Changes to a minibinder against a helix-turn-helix protein

The target is a DNA-binding helix-turn-helix protein from Eubacteriales, possibly one domain of it.

Target sequence: MMIIHFDPVLNGCVNMDVASRYSNDEARFLKNIGFRIQFFRKKCGMSQEELAEKSNLSYSTISHIESTSTYPMSIIALYRIAAALNIAPYQLLMFD

Starting binder sequence: GQKTFFNAGFIFKFFLGDDDDDELAVEMFEQILEKLDDPEERKAFKKAFKAALAAKKRRRDGD

Predicted structure:
């Protein structure tokens, strides 16, 4: 079985093991923010749809932020989510 | 201290982009500074943030 690797920056077409646009540490940073959002959301008993409505963001945006390690958000989105969760924005960036 | 923000460079990269609001960034970063226990980390973060904000403003004003 042979796997052909292309440079993912130039949109390779046959490599099933695509390198991330972000370093491992960057992807982990984004993933941890998503985990924090999910933690606080579930603590409040909210669905993703309810969080989207309260934060004035789309359901798709909330779902991507919580589920993918490569979905960056703007600072306004961070603030809206934090306000909807009744927390300060920095609390989404503090990882233990 | 026990509390660690993951990486200051990542915070600047992801939340101080060209389209991000500077006043919201300043407010959040000041709250982060208040949570840093190590004086050397506070000093380094504050210096890096001011440099990042100044660089962003120069880029927008006048290439």
């Amino acid at each position: 079985m042979m796997i052909i690797h292309f440079d993912p920056v130039l949109n390779g077409c046959v490599n099933m093991d695509v390198a991330s646009r972000y370093s491992n540490d960057e992807a982990r940073f984004l993933k941890n923010i998503g985990f924090r959002i999910q933690f606080f959301r579930k603590k409040c008993g909210m669905s993703q749809e309810e969080l989207a409505e309260k934060s004035n963001l789309s359901y798709s945006t909330i779902s991507h932020i919580e589920s993918t390690s490569t979905y960056p958000m703007s600072i306004i989105a961070l603030y809206r989510i934090a306000a909807a969760l009744n927390i300060a924005p920095y609390q989404l960036l503090m990882f233990d | 201290g026990q509390k660690t923000f993951f990486n200051a460079g990542f915070i600047f990269k992801f939340f101080l982009g060209d389209d991000d609001d500077d006043e919201l960034a300043v407010e959040m970063f000041e709250q982060i500074l208040e949570k840093l226990d190590d004086p050397e980390e506070r000093k380094a973060f504050k210096k890096a943030f001011k440099a990042a904000l100044a660089a962003k403003k120069r880029r927008r004003d006048g290439d």

All structures and outcomes here are predicted by a model rather than measured, and real binding may differ.

Trial 1 makes F15L in the binder's first helix and D21P in the following loop, and it underperforms the starting design in silico. Binder F15 fills a largely hydrophobic pocket formed by target F29, I33, M73, S74, I75, L78 and L93, of which leucine reaches only I75 and L93. The proline gains contact with target I76, while binder D20 loses its hydrogen bond to the backbone of target I75. This trial alone cannot separate the two changes.

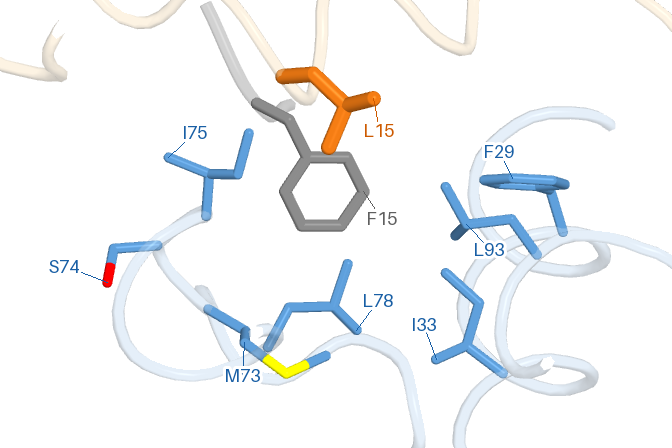
F15L among target F29, I33, M73, S74, I75, L78 and L93, with the old side chain gray, the new one orange and target residues blue. Dashes in these pictures mark polar contacts in a single prediction; a bond that most other predictions lack is treated as absent in the text.

Trial 2 makes F15L alone, and the modelled interaction gets much weaker. Leucine touches only target M73 and I75, and binder D20 lets go of target I75. The pocket appears to need the bulk of the ring, and D21P may have softened the loss in trial 1.

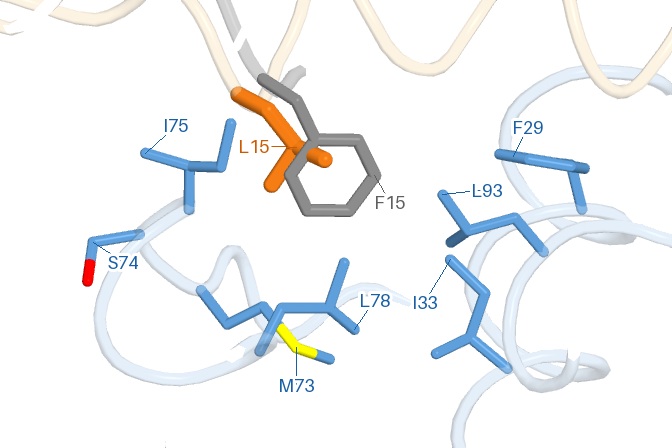
F15L with target F29, I33, M73, S74, I75, L78 and L93.

Trial 3, F10L in the first helix, is superior by the score. Leucine keeps contact with target E26 and F29 but leaves D25, while binder T4 and I11 pick up target M94 and L93, respectively. A smaller side chain beside this acidic edge may let the helix settle more closely. The F10L design becomes the parent, the best design so far and the base for further changes.

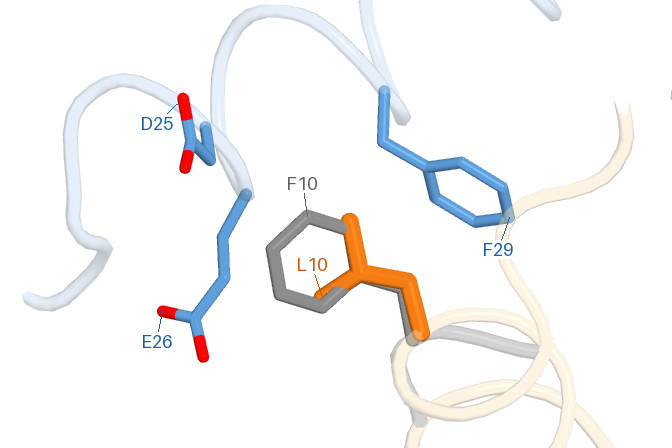
F10L beside target D25, E26 and F29.

In trial 4, I11F in the same helix gives a design expected to be a weaker binder than the parent. Isoleucine bridges target F29 and L93, whereas phenylalanine meets only L93. A compact, branched side chain seems to fit this gap better than a ring.

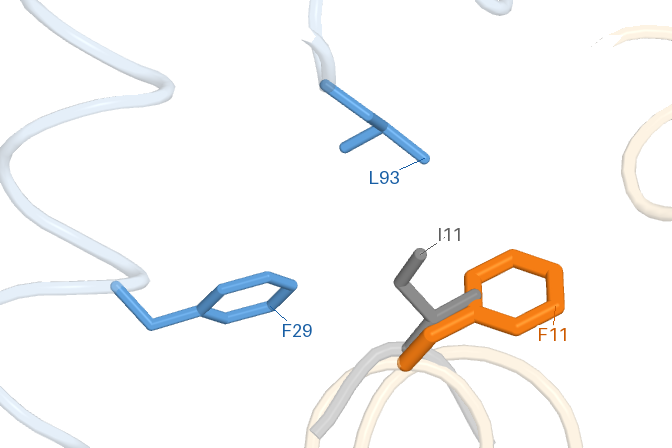
I11F near target F29 and L93.

Trial 5 combines G17R in the loop with M28I in the second helix and is inferior by the score. Binder M28 lies against target L78, Y79, P89, Y90 and L93, and its backbone hydrogen-bonds to Y79. The shorter isoleucine loses that bond and touches only target I75 and P89. Arginine adds a hydrogen bond to the backbone of target M73. The lost packing is a plausible cause, though the changes are not separated here.

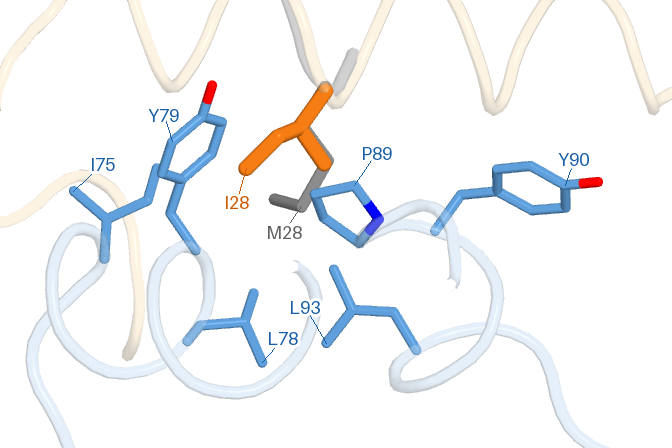
M28I with target I75, L78, Y79, P89, Y90 and L93.

Trial 6 makes K3Q near the binder's N terminus and performs about like the parent. Lysine only grazes target F95 and D96, and glutamine only grazes F95, so removing the charge disturbs little. The change is not kept.

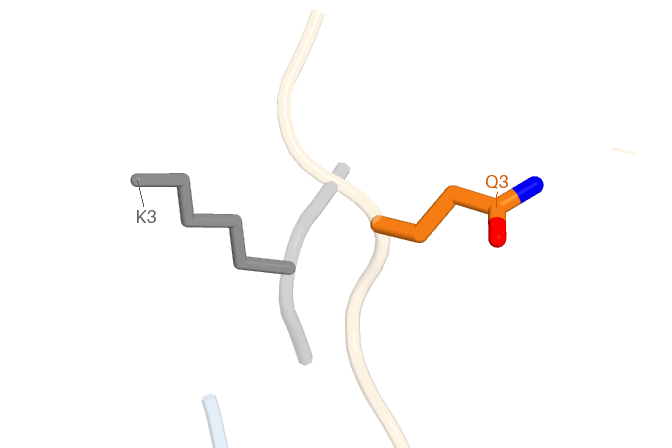
K3Q, with no target residue close enough to be drawn.

With G17R alone in trial 7, the modelled interaction is essentially unchanged. Glycine has no consistent target contact, while arginine hydrogen-bonds to the backbone of target M73, and binder F5 gains a backbone bond with target F95. These additions bring no clear benefit, and the parent stays. The result points to M28I as the liability in trial 5.

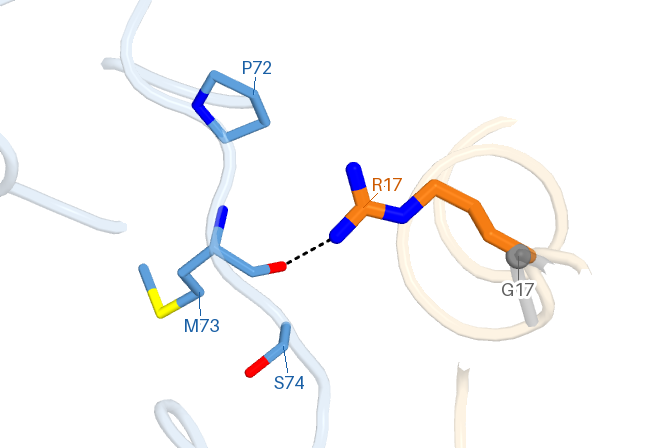
G17R beside target P72, M73 and S74.

Trial 8 pairs F6Y in the binder's strand with M28L and comes out about level by the score. Binder F6 rests on target L93 and M94, whereas tyrosine meets target F29 and F95 and hydrogen-bonds to target R28. Leucine at binder position 28 keeps the bond to target Y79 and all of methionine's packing partners except L78. It seems a closer substitute than isoleucine, although the two changes could offset each other. Neither is kept.

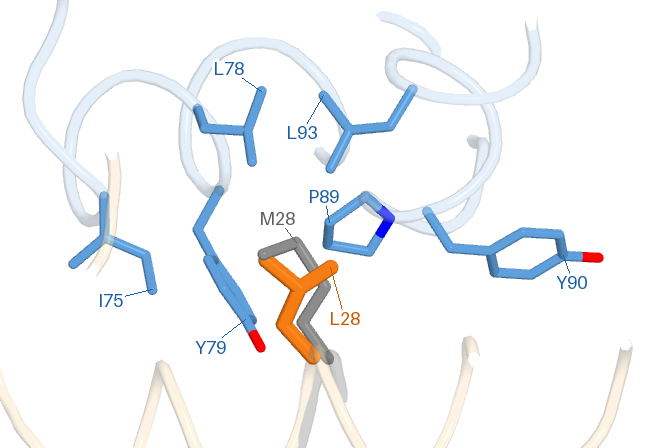
M28L with target I75, L78, Y79, P89, Y90 and L93.

Trial 9, M28R, underperforms the parent by a wide margin in silico. The variant cannot be placed reliably on the target, so its contacts are unknown. Burying a charge in the nonpolar patch around target L78, P89 and L93 is probably costly.

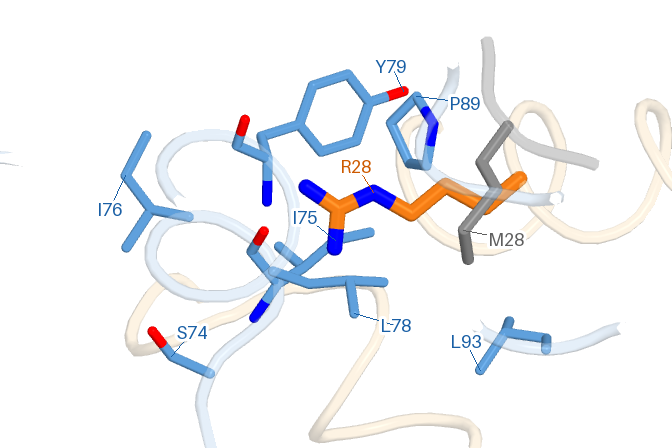
M28R laid onto the parent's pose, with target S74, I75, I76, L78, Y79, P89 and L93.

Trial 10 joins K3Q with K35Q in the second helix, and the modelled interaction gets stronger. Binder Q35 packs against and hydrogen-bonds to target Y90 just as lysine does, and binder Q3 remains peripheral. The gains appear in the binder's strand: F5 forms a backbone hydrogen bond with target F95 and touches target D96, and F6 reaches target Y90, although T4 leaves target M94. K3Q alone is neutral, so K35Q or the combination may be responsible, but their own contacts do not explain how. Both changes join F10L in the new parent.

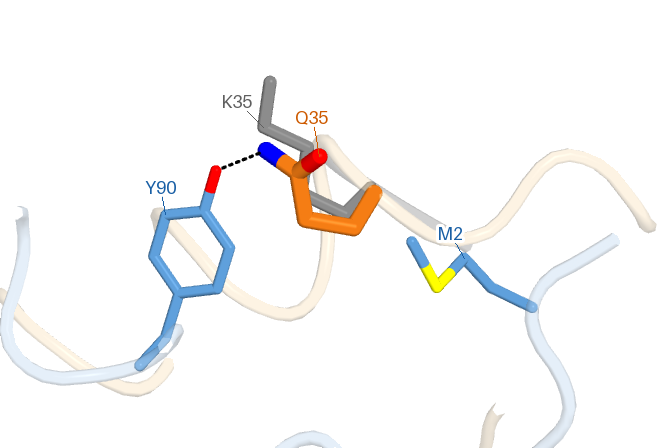
K35Q near target M2 and Y90, with the old binder laid onto the new pose.

Trial 11, F14M in the first helix together with G17R, is expected to give a much weaker binder. Binder F14 spans target Y22, E26, F29, L30 and P72, while methionine holds only F29 and L30. Arginine again bonds to the backbone of target M73, and the binder's strand loses some packing. Since G17R is neutral on the earlier parent, the missing ring is the likelier cause.

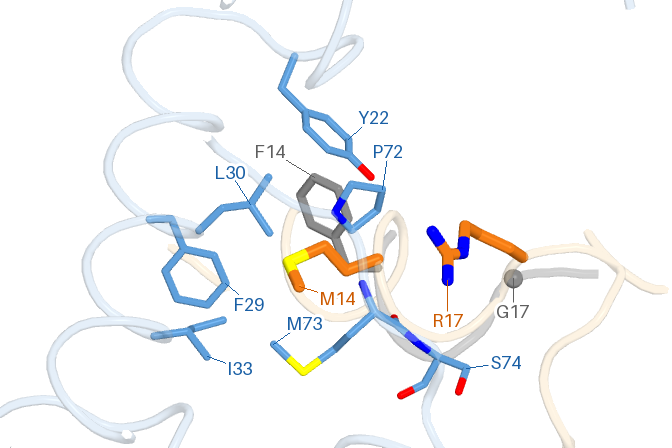
F14M and G17R with target Y22, F29, L30, I33, P72, M73 and S74.

In trial 12, G17R with I32L in the second helix is inferior by the score. Leucine keeps isoleucine's contact with target Y90 and adds M94, and arginine bonds to target M73 as before. However, binder F6 loses target Y90 and L93, and binder F5 stops packing against target F95. The reshaped side chain may gain its contact at the strand's expense.

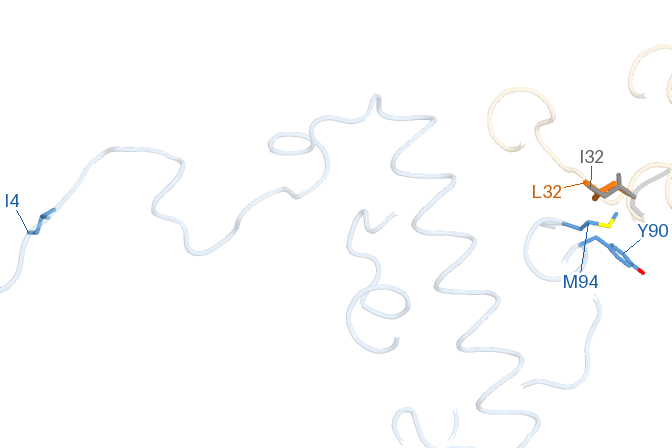
I32L near target I4, Y90 and M94.

Trial 13 makes F14M alone, and the modelled interaction gets far weaker. Methionine again gives up target Y22, E26 and P72, and binder F5 loses its backbone bond with target F95. This change is enough to account for trial 11, and it suggests that the broad aromatic face suits the surface between target Y22 and F29.

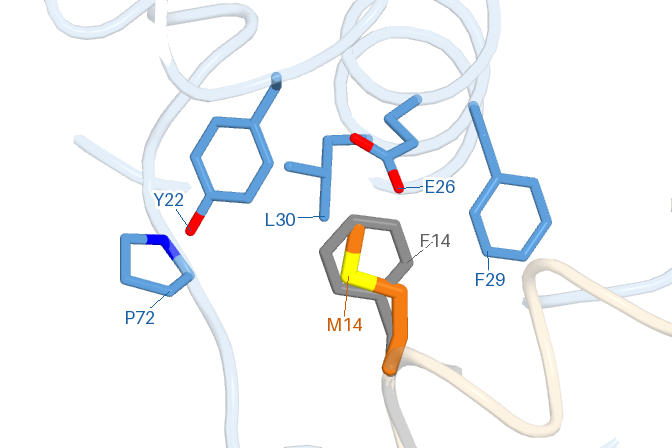
F14M with target Y22, E26, F29, L30 and P72.

Trial 14 combines G17R with L24I in the second helix and strongly underperforms in silico. Binder L24 covers target I75, I76 and Y79. Isoleucine keeps the backbone bond to Y79 but loses I76, arginine now only brushes the target, and binder F6 loses target Y90 and L93. Branching next to the backbone may suit this helical position poorly, although the local difference is small for so large a drop.

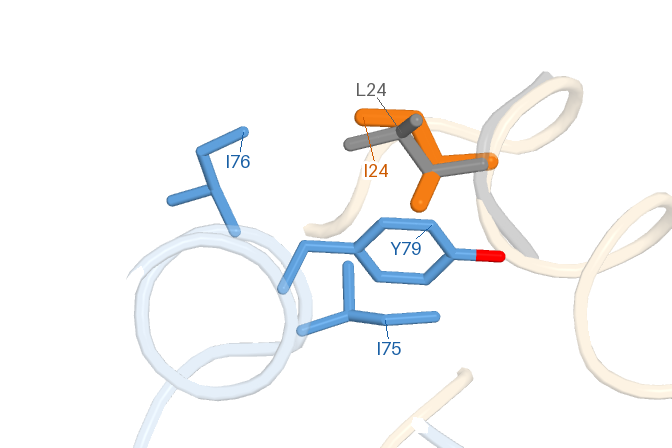
L24I beside target I75, I76 and Y79.

Trial 15 puts G17R alone on the current parent and roughly matches it by the score. The hydrogen bond to the backbone of target M73 returns, perhaps merely replacing one to water, and the change is not kept. The losses in trials 12 and 14 therefore likely stem from I32L and L24I, alone or in combination with the arginine.

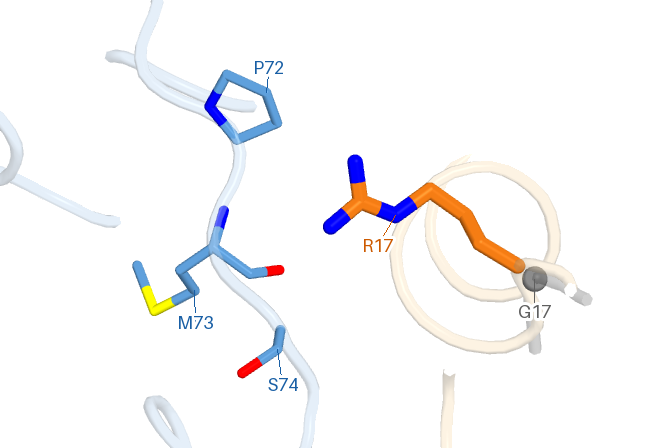
G17R with target P72, M73 and S74.

In trial 16, F6K yields a design expected to be a weaker binder. In the parent, binder F6 makes backbone hydrogen bonds with target I3 and H5 and sets its ring against target I4, Y90, L93 and M94. Lysine holds no consistent contact, the binder shifts, and its F5 loses target F95 and D96. The ring probably anchors the pairing of the two strands.

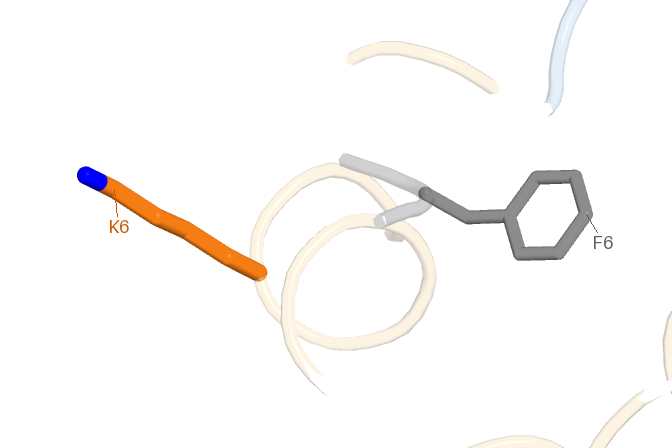
F6K, with the old binder laid onto the new pose and no target residue close enough to be drawn.

Trial 17 brings I11F and F14M together and is far inferior by the score. Binder F11 again misses target F29. Methionine this time keeps all of the ring's partners except target P72, while binder F5 and F6 lose some packing. Each change is unfavorable alone, and moving the ring along the helix does not rescue the design.

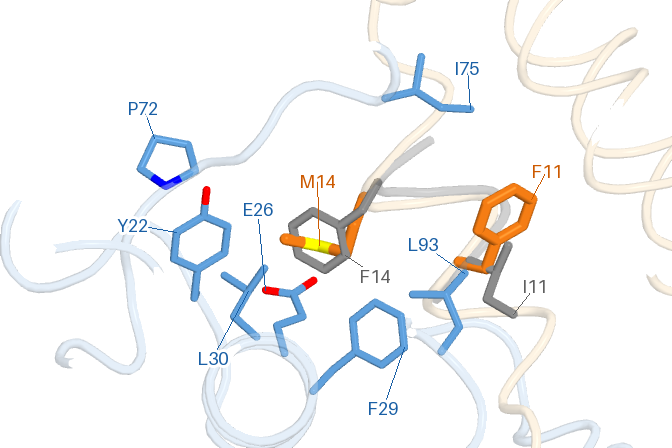
F14M and I11F with target Y22, E26, F29, L30, P72, I75 and L93.

The best design is that of trial 10, carrying K3Q, F10L and K35Q. It is expected to be a much stronger binder than the start, and its interface is predicted with confidence.

Final binder sequence: GQQTFFNAGLIFKFFLGDDDDDELAVEMFEQILEQLDDPEERKAFKKAFKAALAAKKRRRDGD

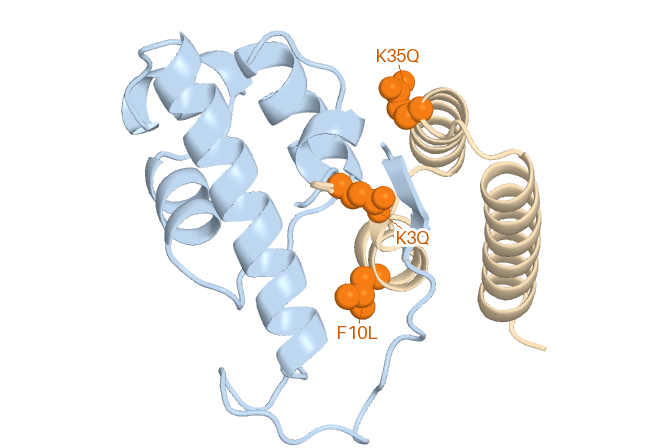
The final complex, with the target pale blue, the binder pale orange and the side chains changed by K3Q, F10L and K35Q as orange spheres.

Against this target, the predictions favor a binder with aromatic rings at three positions: F15 in the pocket around target I33 and L78, F14 between target Y22 and F29, and F6 on the strand that pairs with the target's N terminus, where tyrosine may also serve. Around them, they favor aliphatic binder residues of particular shapes: L10 and I11 against target F29, L24 across target I75, I76 and Y79, and methionine or possibly leucine at position 28. Glutamines at binder positions 3 and 35 are favored as a pair over lysines, while an extra hydrogen bond from position 17 brings no clear gain.

The predictions argue against replacing the binder's rings at 14 and 15 with methionine and leucine, placing rings at 10 or 11, or putting positive charge at 6 or 28. Isoleucine at 24 or 28 and leucine at 32 also look unfavorable, though each is seen only alongside G17R.